Side-chain edits to a minibinder against segregation and condensation protein B

Segregation and condensation protein B is a bacterial protein that works with SMC to organize chromosomes. The site considered here is mostly helical, with some loop segments, and presents both nonpolar and charged side chains. All structures and binding outcomes below are predictions, with no measurements behind them.

The target sequence is: MDPVTLKRTIEALLFAAGAPVTLPQIVEVVDDLDTRTARRLLTELQEEYDADARGFKLVEVQKGYQLATRQDYSESVQKLFTKEIASRLSPAALEALAIVAYHQPVTRAEVEDIRGVNSDSVLNSLIERKLVTISGRRDVPGRPLLYATTDRFLEHFGLRDVADLPSLDELGEMFARPTALAADDVHAA

The starting binder, a helical protein of 88 residues, is: MSLEERRRELIDRVLEVMHTGRGIYSPETEFFLMAILLTLRKNNLEEYLELIKQLEKVLRYIRPEEASEEVVQLFRDVLEYLKEVRDS

Computed backbone of the complex, before any changes:
Amino acid sequence: MDPVTLKRTIEALLFAAGAPVTLPQIVEVVDDLDTRTARRLLTELQEEYDADARGFKLVEVQKGYQLATRQDYSESVQKLFTKEIASRLSPAALEALAIVAYHQPVTRAEVEDIRGVNSDSVLNSLIERKLVTISGRRDVPGRPLLYATTDRFLEHFGLRDVADLPSLDELGEMFARPTALAADDVHAA
Amino acid sequence: MSLEERRRELIDRVLEVMHTGRGIYSPETEFFLMAILLTLRKNNLEEYLELIKQLEKVLRYIRPEEASEEVVQLFRDVLEYLKEVRDS
């Protein structure tokens, strides 16, 4: 396989993987490619992307190589994935929202116990933004209001159901690479 | 700086990133920031040990399209703090 075809093949693997690809993986998948040649071609790709000022770059991370967007375009990329920067909540409101989301249905006193400070203002702000609603009252003396998240909260965070909020032990798996990318989805030449 | 002061500084950094949204490129990153925040607030050793495991996994797999280098560095700083608490 000629060097141009090898380089384009490596480029396709990097794009298709969507995740770091190790040097051994590249050498294993691409016919007629050794480690020395693979490393040289990766360096050439990195230099070409940098020289052409492409919207992305090739980075070496821990045990592999991947494509990444350049920091120059971070705000545009951020806008693509955030709904509106102008709707960002205050730090206090974000903290309260996280508590409601994970402990709902929850009273104001329970939110205050975790935060350590008064929370009526921040809960009112979350209701005004329609991220939190009053879901009922607890059947105890005083009948305190219960707070829960709304359908707008689900839309804002890209969830179909509140049960889709990841637990602490699920979070690492959210970033893990699908096994299918390593075995089934790599394009064969 | 004391461990308690470092914890408060990390909480403030997490809240600032969540407030501005800068460097959050995926919902998964935002949820992970929420989990870090709540774990640091609760200041519970068992939850710290679990967060160490999850941070190590996230840092291994996180992609540039999910978070900025600054947010990834914040994750590393949280991991370093948690390991120091574990070992002290």

Each mutant is made from, and compared with, the working design, meaning the best variant up to that point.

With F31Y in place, predicted binding falls. Phe31, in the binder's second helix, rests against target Phe157, Leu159, Leu165 and Pro166. Tyrosine hydrogen-bonds to the Phe157 backbone and reaches target Met174, but no longer packs against Phe157 or Leu165, while binder Met18 leaves target Leu94. The new bond apparently cannot repay the cost of placing a hydroxyl in this nonpolar cluster.

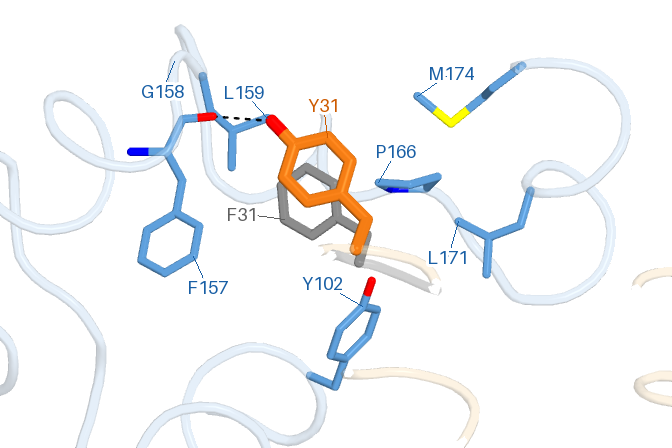
F31Y, with the old side chain in gray, the new one in orange, and target residues including Phe157, Leu159 and Pro166 in blue. The close-ups each come from a single predicted structure, whose polar contacts are dashed; some don't hold up in repeat predictions, and the text doesn't count them.

Assuming the binder acquires A35I/P64V, the complex is expected to be far more stable. Ala35, in the second helix, only grazes target Leu168 and Leu171, whereas isoleucine packs against both and against target Tyr102 and Ser167. Loop position 64 has no lasting target contact as either residue. Filling the space at 35 is thus the likelier cause, although neither edit is tested alone. Both enter the working design.

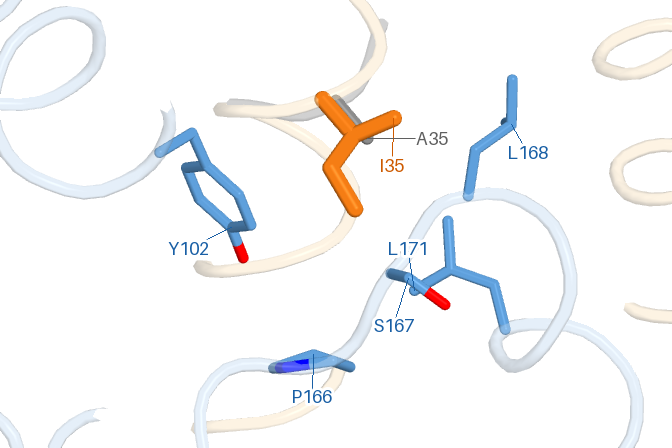
A35I with target Tyr102, Pro166, Ser167, Leu168 and Leu171.

The computed outcome of L15V is a loss of binding. Leu15, in the first helix, meets target Pro91 and Glu95, and the shorter valine keeps only Pro91. The binder shifts, gaining some contacts but parting its Met18 from target Leu94 and its Ile35 from target Leu171. Bulk at 15 may help to seat the helix.

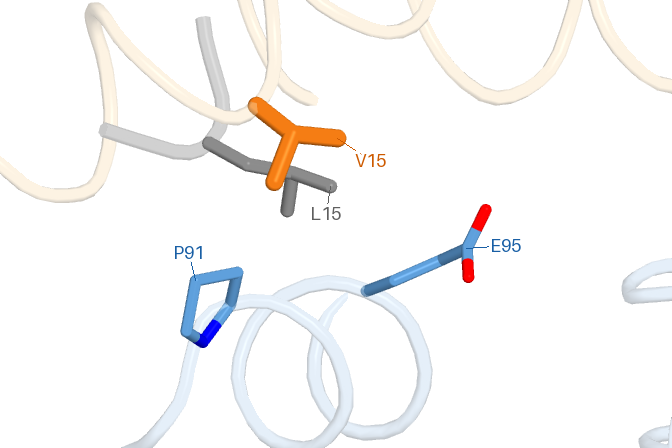
L15V with target Pro91 and Glu95.

Set against the working design, the E50Y/Q54L mutant is predicted to bind far worse. Both third-helix positions touch target Leu168 before and after. Tyr50 adds hydrogen bonds to target Asp169, but Leu54 cannot make those that glutamine forms with the backbone of target Asp169 and Gly172, and binder Leu51 loses Leu168. The missing glutamine bonds are a plausible cause, though the two edits cannot be separated.

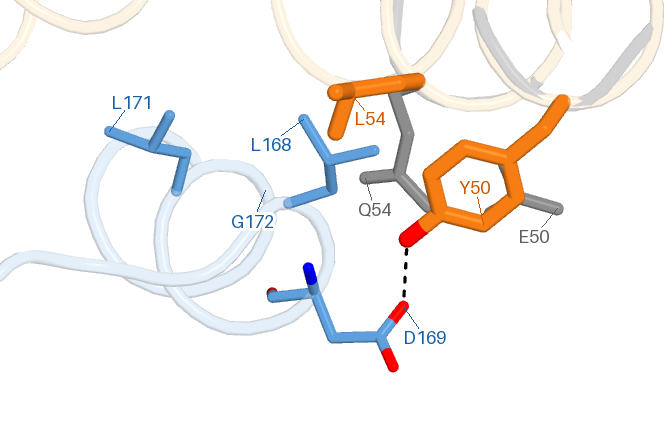
E50Y/Q54L with target Leu168, Asp169, Leu171 and Gly172, the old binder overlaid on the new pose.

It would seem that L38H leaves predicted affinity far lower. Leu38, in the second helix, lies against target Ala98, Ile99 and Tyr102. The mutant cannot be placed reliably on the target, so its contacts are unknown. A polar imidazole ring presumably suits this hydrophobic patch poorly.

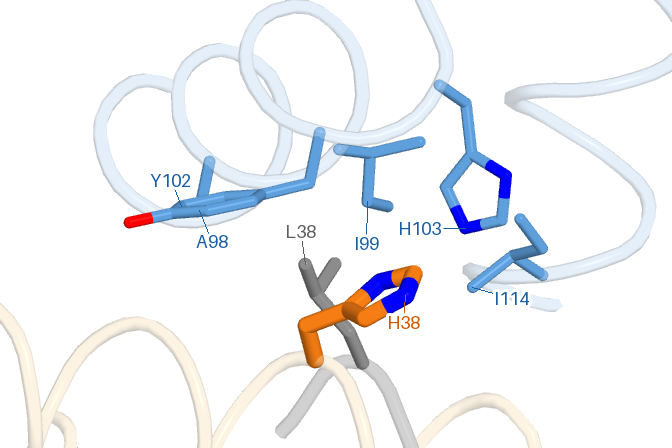
L38H with target Ala98, Ile99, Tyr102, His103 and Ile114.

The L15I mutant probably binds about equally well, by prediction, and the working design keeps Leu15. Like valine, isoleucine retains target Pro91 and gives up Glu95, and binder Ile35 again loses target Leu171. Those losses alone therefore do not explain the valine result, which may instead reflect its smaller volume.

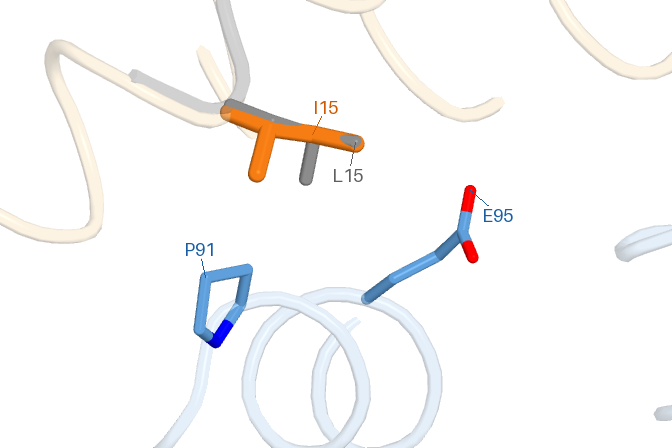
L15I with target Pro91 and Glu95.

With P27K in place, modelled binding rises, and the edit is carried forward. Pro27, early in the second helix, brushes target Thr82 and Phe157, and lysine makes similarly faint contact with target Gln78 and Phe157. These contacts do not account for the gain.

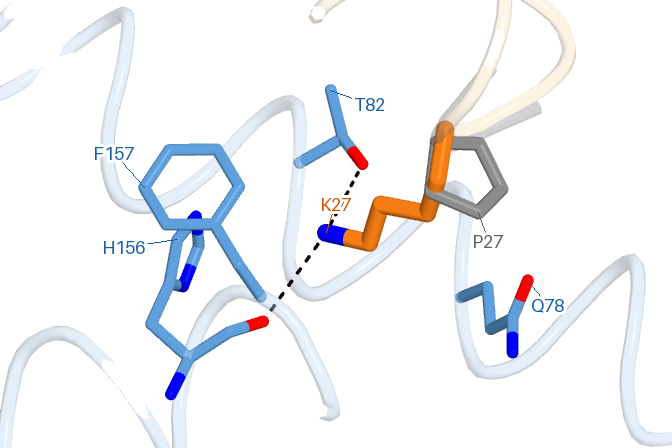
P27K with target Gln78, Thr82, His156 and Phe157.

Should the binder acquire F31L, the complex is predicted to be far less stable. Leucine keeps target Phe157 and Pro166 and adds Met174, but loses Leu159, Leu165 and Leu171, all of which Phe31 reaches in the working design. Binder Met18, Glu28 and Phe32 also lose contacts, despite gains elsewhere. Together with F31Y, this suggests a pocket that needs a large and wholly nonpolar ring.

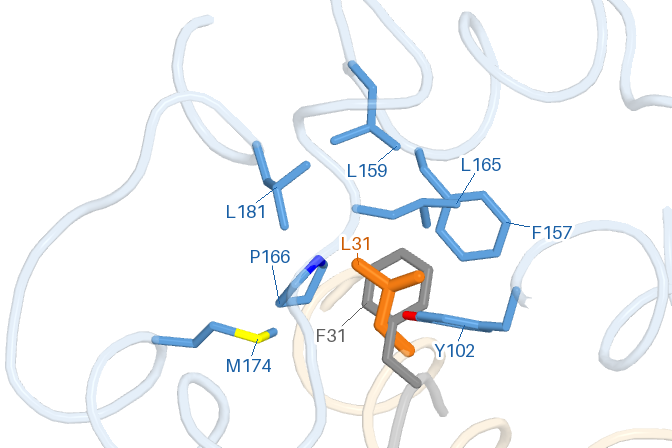
F31L with target residues including Phe157, Leu159, Leu165, Pro166 and Met174.

The expected outcome of V58Y/I62Y is a loss of binding. Val58 in the third helix and Ile62 in the following loop both lean on target Phe175. Tyr58 keeps that contact, but Tyr62 scarcely makes it. Although binder Tyr61 now meets Phe175, two added rings may fit around it less well than compact aliphatic groups. Either edit could be responsible.

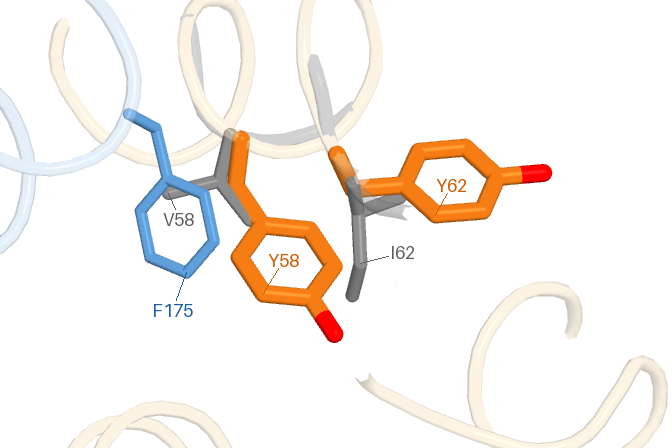
V58Y/I62Y with target Phe175, the old binder overlaid on the new pose.

Compared with the working design, the E65D mutant is judged equivalent in predicted binding and is not retained. Neither acid at this loop position holds a target contact, which probably explains the tolerance. The binder moves and its Lys42 gains a hydrogen bond to target His103, without evident benefit.

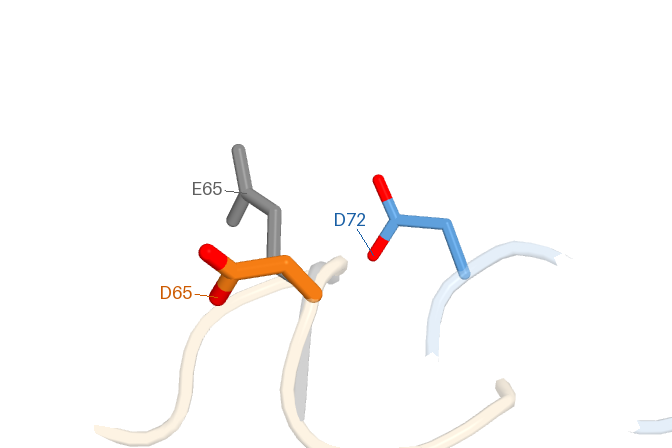
E65D with target Asp72, the old binder overlaid on the new pose.

It appears that F32Y/K42R leaves computed affinity much lower. In the second helix, Phe32 contacts target Leu168, Leu171 and Phe175, and tyrosine loses Leu168. Lys42 lies along target His103 and Ile114, and arginine trades that packing for a hydrogen bond to His103. Binder Glu28 also loses target Leu171. Reduced nonpolar contact may underlie the decline, but neither edit can be singled out.

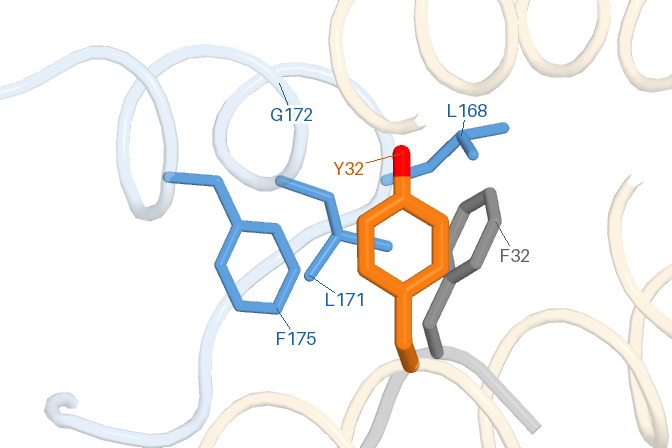
F32Y with target Leu168, Leu171, Gly172 and Phe175.

The L37V mutant probably binds about as well as the working design, as modelled, so Leu37 stays. This second-helix leucine packs against target Glu95, while valine only skims Glu95 and Ala98. Close packing here seems dispensable.

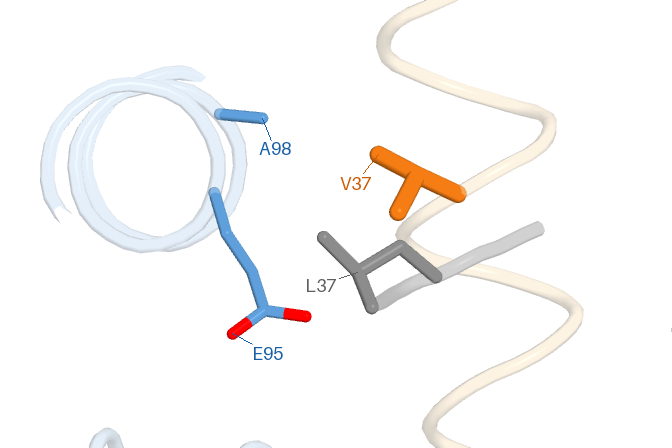
L37V with target Glu95 and Ala98.

With L37S in place, predicted binding falls. Serine loses Glu95 and has no persistent target contact. The binder repositions, gaining hydrogen bonds to target His156 and the Arg115 backbone, while its Glu30 leaves target Phe157 and its Glu66 leaves target Phe175. Since valine is tolerated, nonpolar character at 37 may matter more than length.

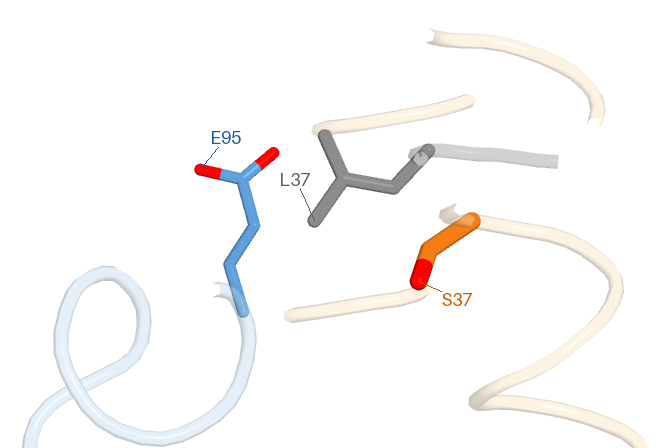
L37S with target Glu95.

Assuming the binder acquires L38W, the complex is expected to be much less stable. Tryptophan keeps target Ile99 and Tyr102, loses Ala98, and extends to His103 and Ile114. The binder is displaced, its Glu28 and Phe31 losing target Leu171 and its Phe32 losing target Leu168. The indole is probably too large to fit without disturbing the packing further along the helix.

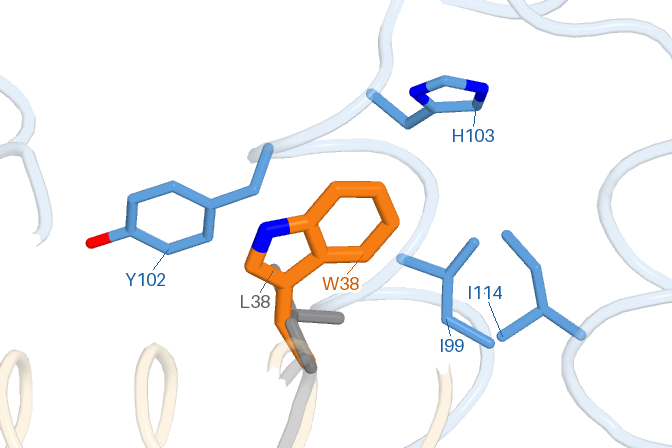
L38W with target Ile99, Tyr102, His103 and Ile114, the old binder overlaid on the new pose.

The predicted outcome of L38I is a gain in binding, and the edit joins the working design. Isoleucine meets the same target residues as leucine, Ala98, Ile99 and Tyr102, so the contacts alone leave the gain unexplained. Its different branching may fit more closely while avoiding the polarity of histidine and the bulk of tryptophan.

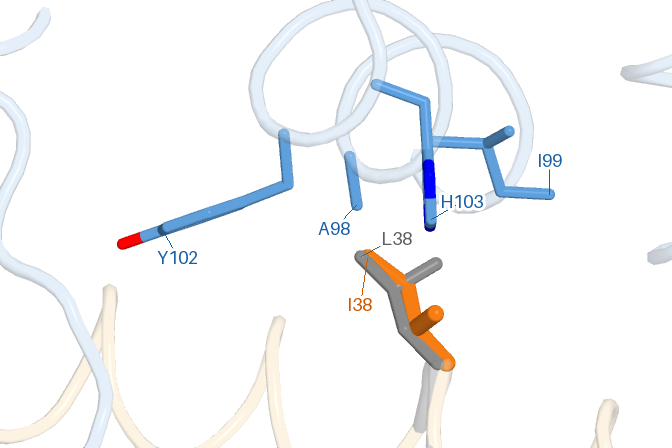
L38I with target Ala98, Ile99, Tyr102 and His103.

The best design overall carries P27K/A35I/L38I/P64V and is predicted to bind far better than the start, with a confidently modelled interface. Its sequence is: MSLEERRRELIDRVLEVMHTGRGIYSKETEFFLMIILITLRKNNLEEYLELIKQLEKVLRYIRVEEASEEVVQLFRDVLEYLKEVRDS

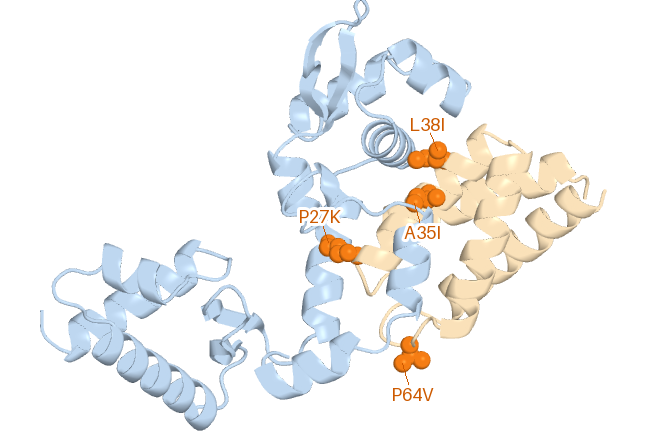
The whole final complex, with the target in pale blue, the binder in pale orange, and side chains that differ from the start as orange spheres.

The predictions favor a binder whose second helix presents a closely fitted nonpolar face. They prefer phenylalanine at 31, against target Phe157, Leu159, Leu165 and Pro166, and isoleucine at 38, against target Ala98, Ile99 and Tyr102. On the evidence of paired edits, they also prefer isoleucine at 35 and phenylalanine at 32, both against target Leu168. Position 15 accepts leucine or isoleucine, and 37 leucine or valine. Lysine is favored over proline at 27, and in the final model it packs against target Phe157 and hydrogen-bonds to the His156 backbone.

Around this face, the favored design keeps aliphatic residues at 58 and 62 against target Phe175, a hydrogen-bonding Gln54 beside target Asp169, and salt bridges from Arg41 and Lys57 to target Glu95 and Glu173, though these bridges are never varied. The predictions disfavor tyrosine or leucine at 31, polar or oversized rings at 38, valine at 15 and serine at 37, and they give no reward for trading hydrophobic packing for a new hydrogen bond.